# Designing a nanobody against ribosomal protein bS20

The target is small ribosomal subunit protein bS20 from Erysipelothrix sp.: MAVIASRKKQVRKNVKKTHHNKHLKSSIRTNVNNFNNAVLANDTELAHQAYKEATKLLDKSVSKNVHNKNFVNRKKSALRKAYNELT

The starting nanobody, numbered sequentially along its chain: QVQLVESGGGLVQAGGSLRLSCAASGFSDDVKSTRWYRQAPGKEREWVAAILYRLGITYYADSVKGRFTISRDNAKNTVYLQMNSLKPEDTAVYYCNVLWKDPSGTLYDYWGQGTQVTVSA

A model of the two together, with the target as the first chain:
């Protein structure tokens, strides 16, 4: 099927969305790792900062349809429990 | 007069099990966690597992998840690392490390001398 210009535009759109979603997932992973490392080190200040950023990105991932709400809720619960270790 | 005594290392066949112990004494201050590390010959020391004392939260390295279990007894002075389904790549000296906080709020860590684990093919 040769609607070539329309297909190229749709393919570029899909690649852009895929890169945006991959960046968001990678940012979540990075901030969750930073948080876990801060908890292991008993570094409350660093843990607090990473907790806030990871939570913000997780909520954003639901609104962007990158992660479902149940997954995000389980992740946030685990982060909160670990943060409560420090408080 | 802080003491960390690791024990339970030895020689075991692949697929076997060992239980390591880390007995801590002389800590008069706020103990936060016990962590296990290991170091194979010619390699950097790597983190294996941790248990956080207040809520009992446990963490594991990906390489040992599902095979190793860290636990703490009711007396709160001994931490165990149960190692199941052992592989030759688990061969290393295993160290426990205790993270604690003095009354001024300063964090310290303290290392044991290590216990050898050898897993034969």
């Amino acid at each position: 099927m040769a609607v070539i210009a329309s297909r190229k535009k749709q393919v570029r759109k899909n690649v852009k969305k895929t890169h945006h979603n991959k960046h968001l997932k990678s940012s979540i992973r990075t901030n969750v790792n930073n948080f876990n490392n801060a908890v292991l080190a008993n570094d409350t200040e660093l843990a607090h900062q990473a907790y806030k950023e990871a939570t913000k990105l997780l909520d954003k991932s639901v609104s962007k349809n990158v992660h479902n709400k149940n997954f995000v809720n389980r992740k946030k619960s685990a982060l909160r429990k670990a943060y409560n270790e420090l408080t | 007069q802080v003491q960390l005594v690791e024990s339970g290392g030895g020689l075991v066949q692949a697929g076997g099990s060992l239980r390591l112990s880390c007995a801590a004494s002389g800590f008069s201050d706020d103990v936060k966690s016990t962590r296990w590390y290991r170091q194979a010959p010619g390699k950097e020391r790597e983190w294996v597992a941790a248990i956080l004392y207040r809520l009992g939260i446990t963490y594991y390295a990906d390489s040992v998840k599902g095979r190793f279990t860290i636990s703490r007894d009711n007396a709160k002075n001994t931490v165990y690392l149960q190692m199941n389904s052992l592989k030759p790549e688990d061969t290393a000296v295993y160290y426990c490390n205790v993270l604690w906080k003095d009354p001024s709020g300063t964090l310290y860590d303290y290392w044991g001398q290590g216990t050898q684990v050898t897993v034969s093919a």

Every structure and outcome here comes from computational prediction, and no binding was measured.

1. What does Y53G, in the binder's CDR2, do to the starting design, our first baseline? Predicted affinity falls steeply. Y53 hydrogen-bonds to the target's E85 through its backbone, and the mutant has no reliable bound pose. Glycine could make the same bond, so the likelier problem is that it loosens the loop.

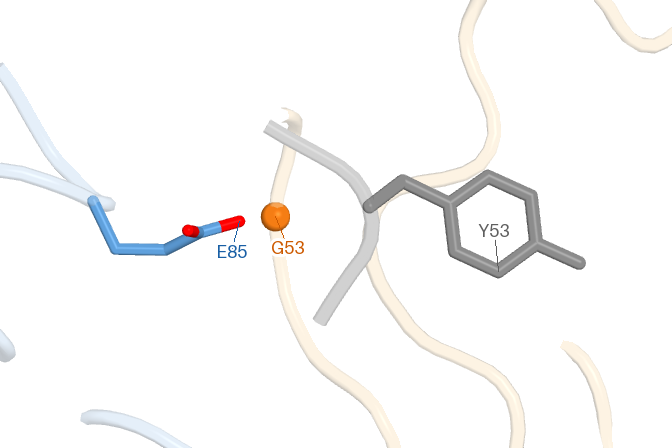
Y53G beside target E85, overlaid on the baseline pose, with the old side chain gray, the new one orange and the target blue. Throughout, dashed lines are the polar contacts of just the one model drawn; the discussion ignores those that don't recur across predictions.

2. How does Y53F+I57T, both in CDR2, compare? It is predicted to be strongly deleterious. Position 53 loses only a hydroxyl, while I57, which rests against target K81 and A82, becomes smaller and more polar. The model cannot place this mutant with confidence, and either swap could be responsible.

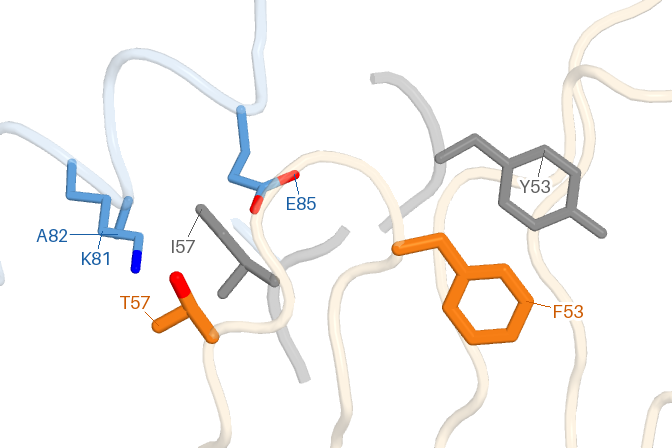
Y53F+I57T with target K81, A82 and E85.

3. What follows from A50S+G56H in CDR2? Predicted binding is greatly reduced. A50 only grazes target L40, and G56 only grazes E85, yet no convincing complex remains. A hydroxyl beside leucine or a side chain replacing a flexible glycine could be costly, but such faint contacts do not settle the cause.

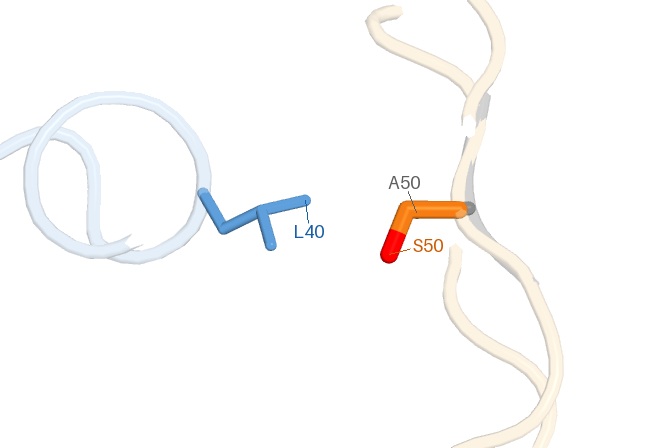
A50S near target L40, overlaid on the baseline pose.

4. What is the effect of R35F in CDR1? Predicted affinity drops sharply. R35 hydrogen-bonds to the backbone of target L40, and phenylalanine has no side-chain donor to replace it. That loss may explain why the mutant finds no dependable pose.

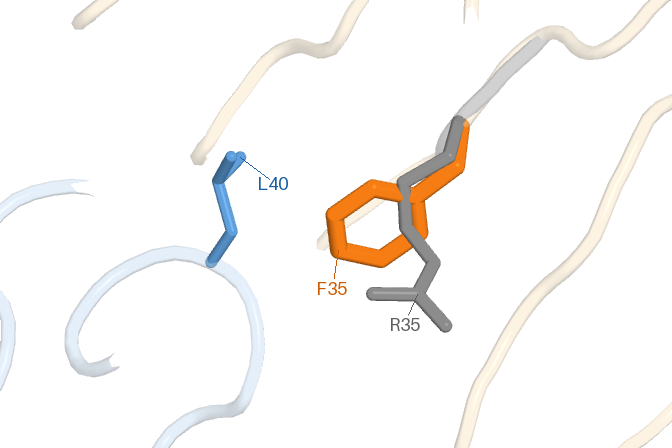
R35F near target L40, overlaid on the baseline pose.

5. How does the CDR2 pair L52M+R54Y fare? The pair is predicted to be highly deleterious. Both original residues lie against target E85. R54 also bonds to E85 through its own backbone and to the backbone of target N84 and T87. Arginine suits the exposed carbonyls at a helix end, so tyrosine may explain the lost pose, though neither swap is isolated.

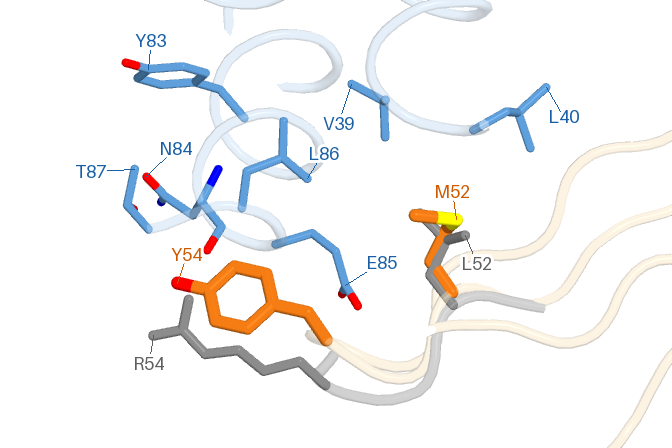
L52M+R54Y near target V39, N84, E85 and T87, overlaid on the baseline pose.

6. What happens with G56L+L99Y, in CDR2 and CDR3? Predicted binding is much reduced. G56 brushes target E85, and L99 brushes target L40, A41 and N42. With both enlarged, the binder's placement becomes uncertain, perhaps through crowding at either site.

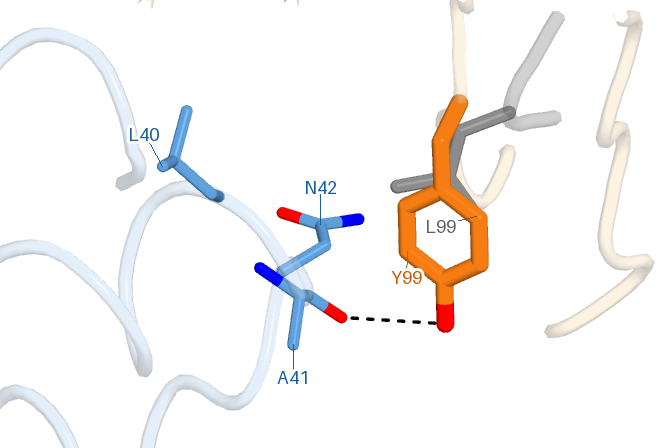
L99Y with target L40, A41 and N42.

7. What does L52I do in CDR2? Predicted affinity falls a long way. L52 sits against target E85, whereas its isomer yields no trustworthy pose. Side-chain shape may matter, but the contacts do not explain so large an effect.

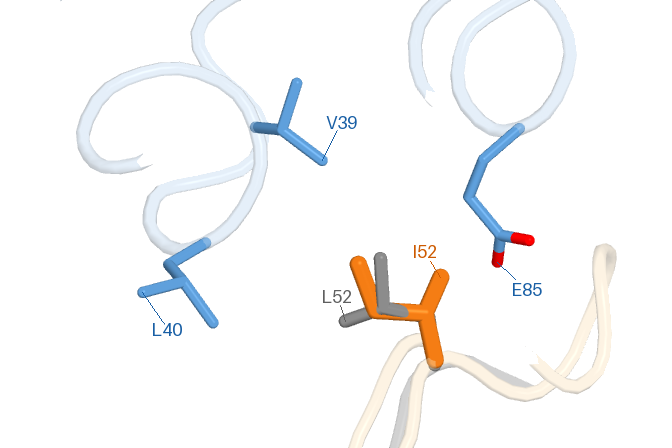
L52I near target V39, L40 and E85, overlaid on the baseline pose.

8. What about L52R at the same position? It is predicted to be beneficial and becomes the baseline. Leucine simply rested on target E85. Arginine keeps that contact, adds a salt bridge to E85, lies against target V39, and hydrogen-bonds to the V39 backbone and to target N42. Its length and charge seem to tie two parts of the target together.

Nearby, binder I57 gains contact with E85. The gains apparently outweigh losing the Y53 bond to E85, the R54 bond to T87 and the L55 contact with N84.

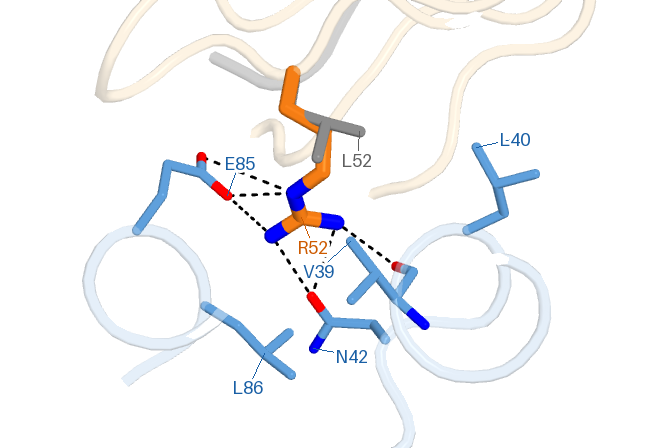
L52R with target V39, N42 and E85.

9. How does L55F in CDR2 compare with this baseline? The swap is predicted to be neutral. Leucine lies against target K81 and E85, and the broader ring also reaches N84. The extra contact brings no clear advantage, so the baseline keeps L55.

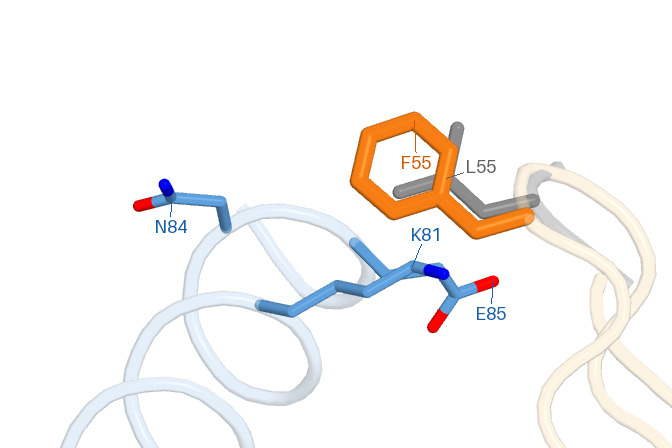
L55F with target K81, N84 and E85.

10. What comes of R52T+L55F? Predicted binding is reduced. T52 touches and hydrogen-bonds to target E85, but gives up the salt bridge and the links to V39 and N42. F55 again reaches N84 and adds a backbone bond to E85. Other contacts shift: around target L40, for example, binder A50 gains contact and framework W47 loses it. Since L55F alone is neutral, losing arginine is the likely cause.

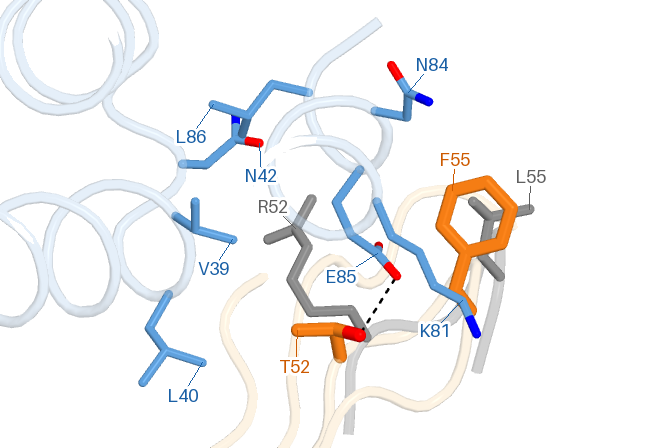
R52T+L55F with target V39, N42, K81, N84 and E85.

11. What does Y53G do with R52 in place? Predicted affinity plunges. Y53 now makes only glancing contact with target E85, yet glycine again leaves no credible complex. This supports a role for tyrosine in shaping CDR2.

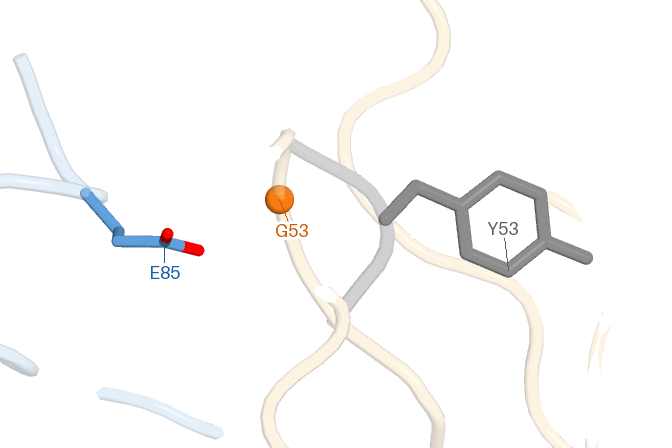
Y53G with target E85.

12. And how does Y53G+L55F fare? The combination is predicted to be severely deleterious. The baseline's L55 meets target K81 and E85, but no secure pose survives for F55 to do likewise. The separate results for these swaps point to G53.

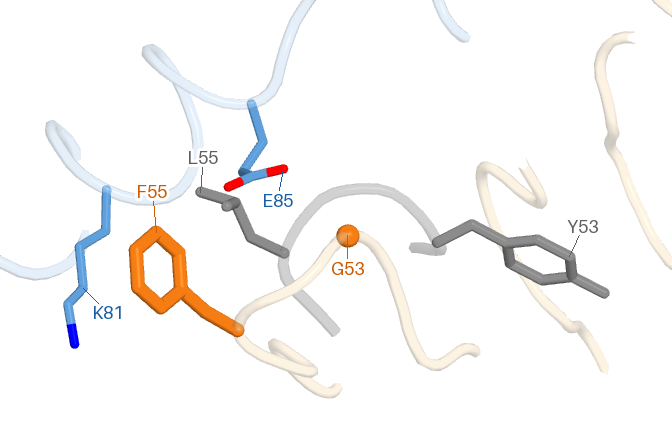
Y53G+L55F with target K81 and E85.

13. What is the result of R35H+Y53G? Predicted binding is drastically reduced. Histidine could in principle replace the R35 bond to the target's L40 backbone, but the model offers no firm pose to check. Y53G does as much damage alone, so this mutant says little about H35.

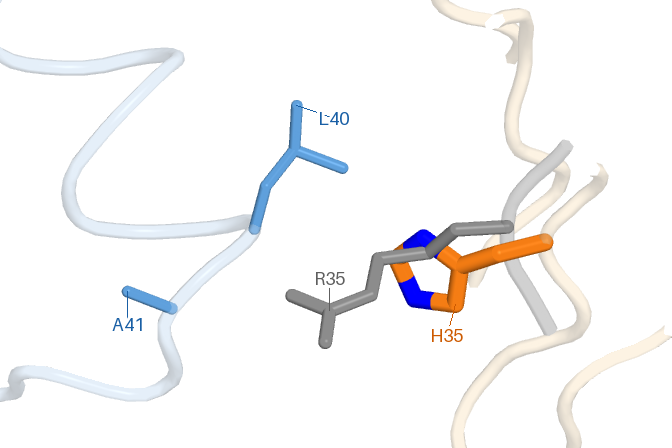
R35H with target L40 and A41.

14. What does L55P do? Predicted affinity falls heavily. Proline shortens the side chain that covers target K81 and E85, removes a backbone NH and constrains the loop. Any of these could explain why the binder no longer docks convincingly.

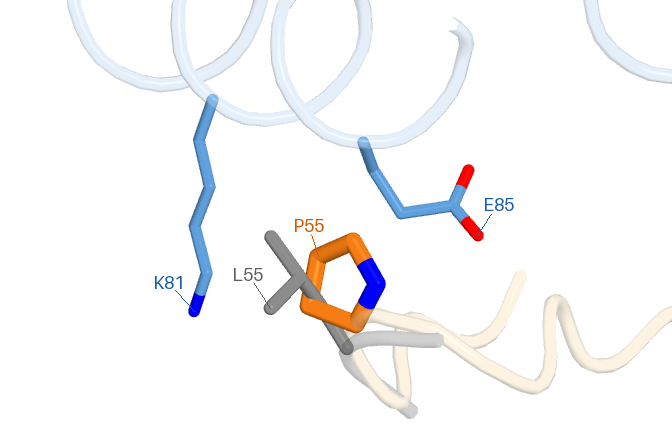
L55P near target K81 and E85, overlaid on the baseline pose.

15. How does Y53F+R54L compare? It is predicted to be very deleterious, with no well-defined complex. Y53 scarcely meets the target, but R54 bonds to the backbone of target N84 and E85, which a leucine side chain cannot do. That makes R54L a plausible cause, although Y53F is never tested alone.

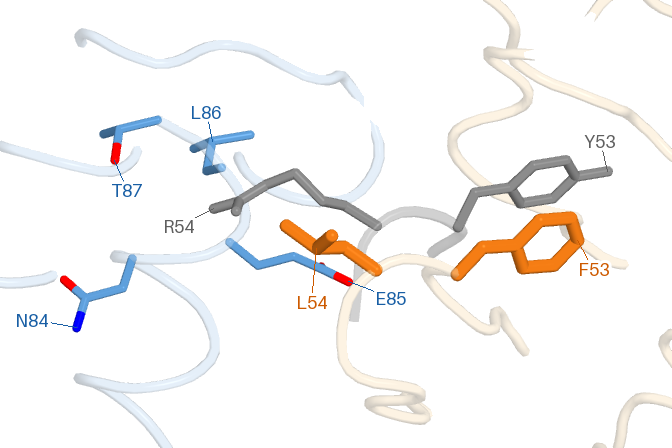
Y53F+R54L with target N84, E85 and T87.

16. What happens with R35H+L55F? Predicted binding is improved, and both swaps join the baseline. H35 keeps the hydrogen bond to the target's L40 backbone and also nestles against L40, while F55 extends its cover to N84. Binder R54 loses its bond to the E85 backbone, and binder Y59 loses contact with V39.

Because L55F alone is neutral, the gain probably comes from H35 or from the pairing. Histidine offers both a ring and a donor, whereas the earlier F35 offers only a ring.

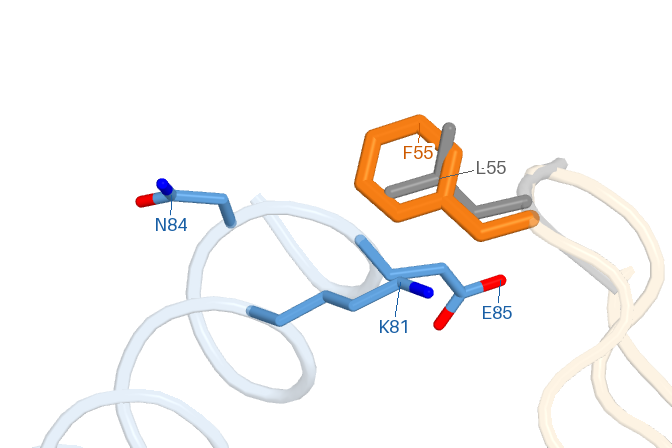
L55F with target K81, N84 and E85.

17. What is the effect of F55K? Predicted affinity declines sharply. F55 spreads across target K81, N84 and E85, but the lysine mutant has no reliable pose. Although lysine might pair with E85, it sacrifices a broad nonpolar surface and may be repelled by K81.

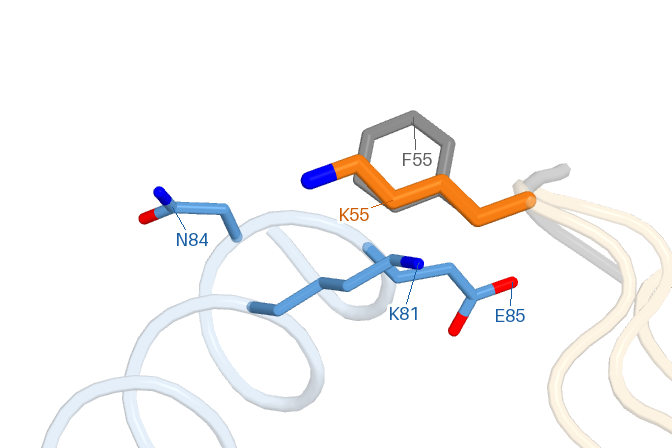
F55K near target K81, N84 and E85, overlaid on the baseline pose.

18. How does R52T+D109E, in CDR2 and CDR3, fare? It is predicted to be deleterious. T52 hydrogen-bonds to target E85 but lacks the salt bridge and the bonds to V39 and N42, and binder I57 loses contact with E85. New bonds from binder R54 to T87, F55 to E85 and K101 to N42 do not compensate. Neither residue at 109 has a lasting target contact, so R52T is again the likely cause.

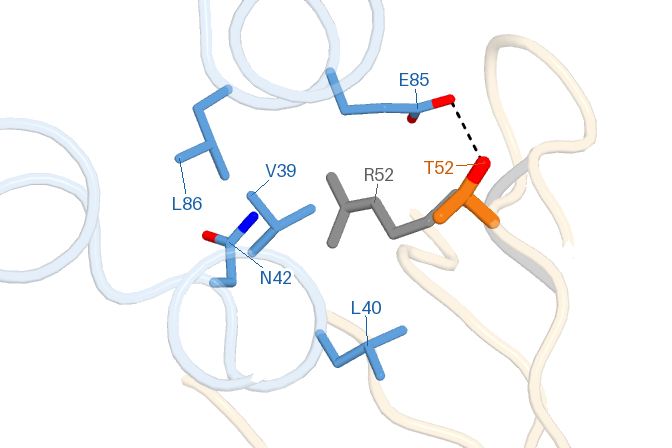
R52T with target V39, N42 and E85.

The best design carries R35H+L52R+L55F. It is predicted to bind far better than the start, with moderate confidence in the modelled interface.

Its sequence: QVQLVESGGGLVQAGGSLRLSCAASGFSDDVKSTHWYRQAPGKEREWVAAIRYRFGITYYADSVKGRFTISRDNAKNTVYLQMNSLKPEDTAVYYCNVLWKDPSGTLYDYWGQGTQVTVSA

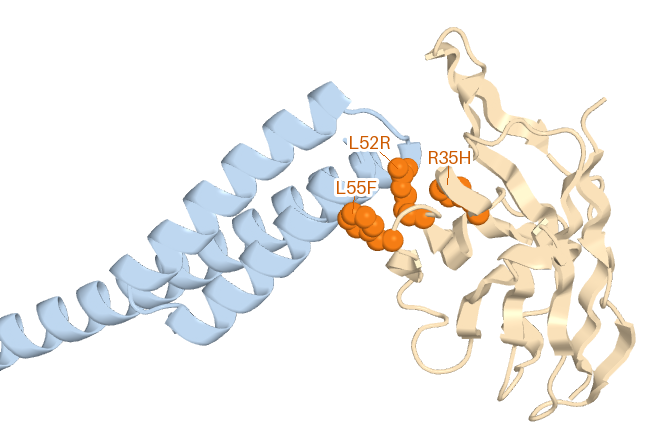
The final complex, with the target pale blue, the binder pale orange and the side chains changed from the start as orange spheres.

For this target, the predictions favor a binder that bridges two patches, N36 to N42 and K81 to E85. Arginine at binder position 52 does so, pairing with E85 while bonding to V39 and N42. Position 35 favors a hydrogen-bond donor for the L40 backbone, with histidine best in the company of F55. Position 55 suits a sizeable nonpolar side chain, leucine or phenylalanine, over K81 and E85.

The predictions also favor keeping Y53, probably for loop shape, and, on evidence from paired swaps only, R54 at the helix end and I57 against K81 and A82. Binder W47 and Y59 on L40, L99 on A41 and L107 on N42 complete the modelled interface. They argue against phenylalanine at 35, isoleucine or threonine at 52, glycine at 53, and proline or lysine at 55. Replacing G56 also looks risky, though it is never tested alone.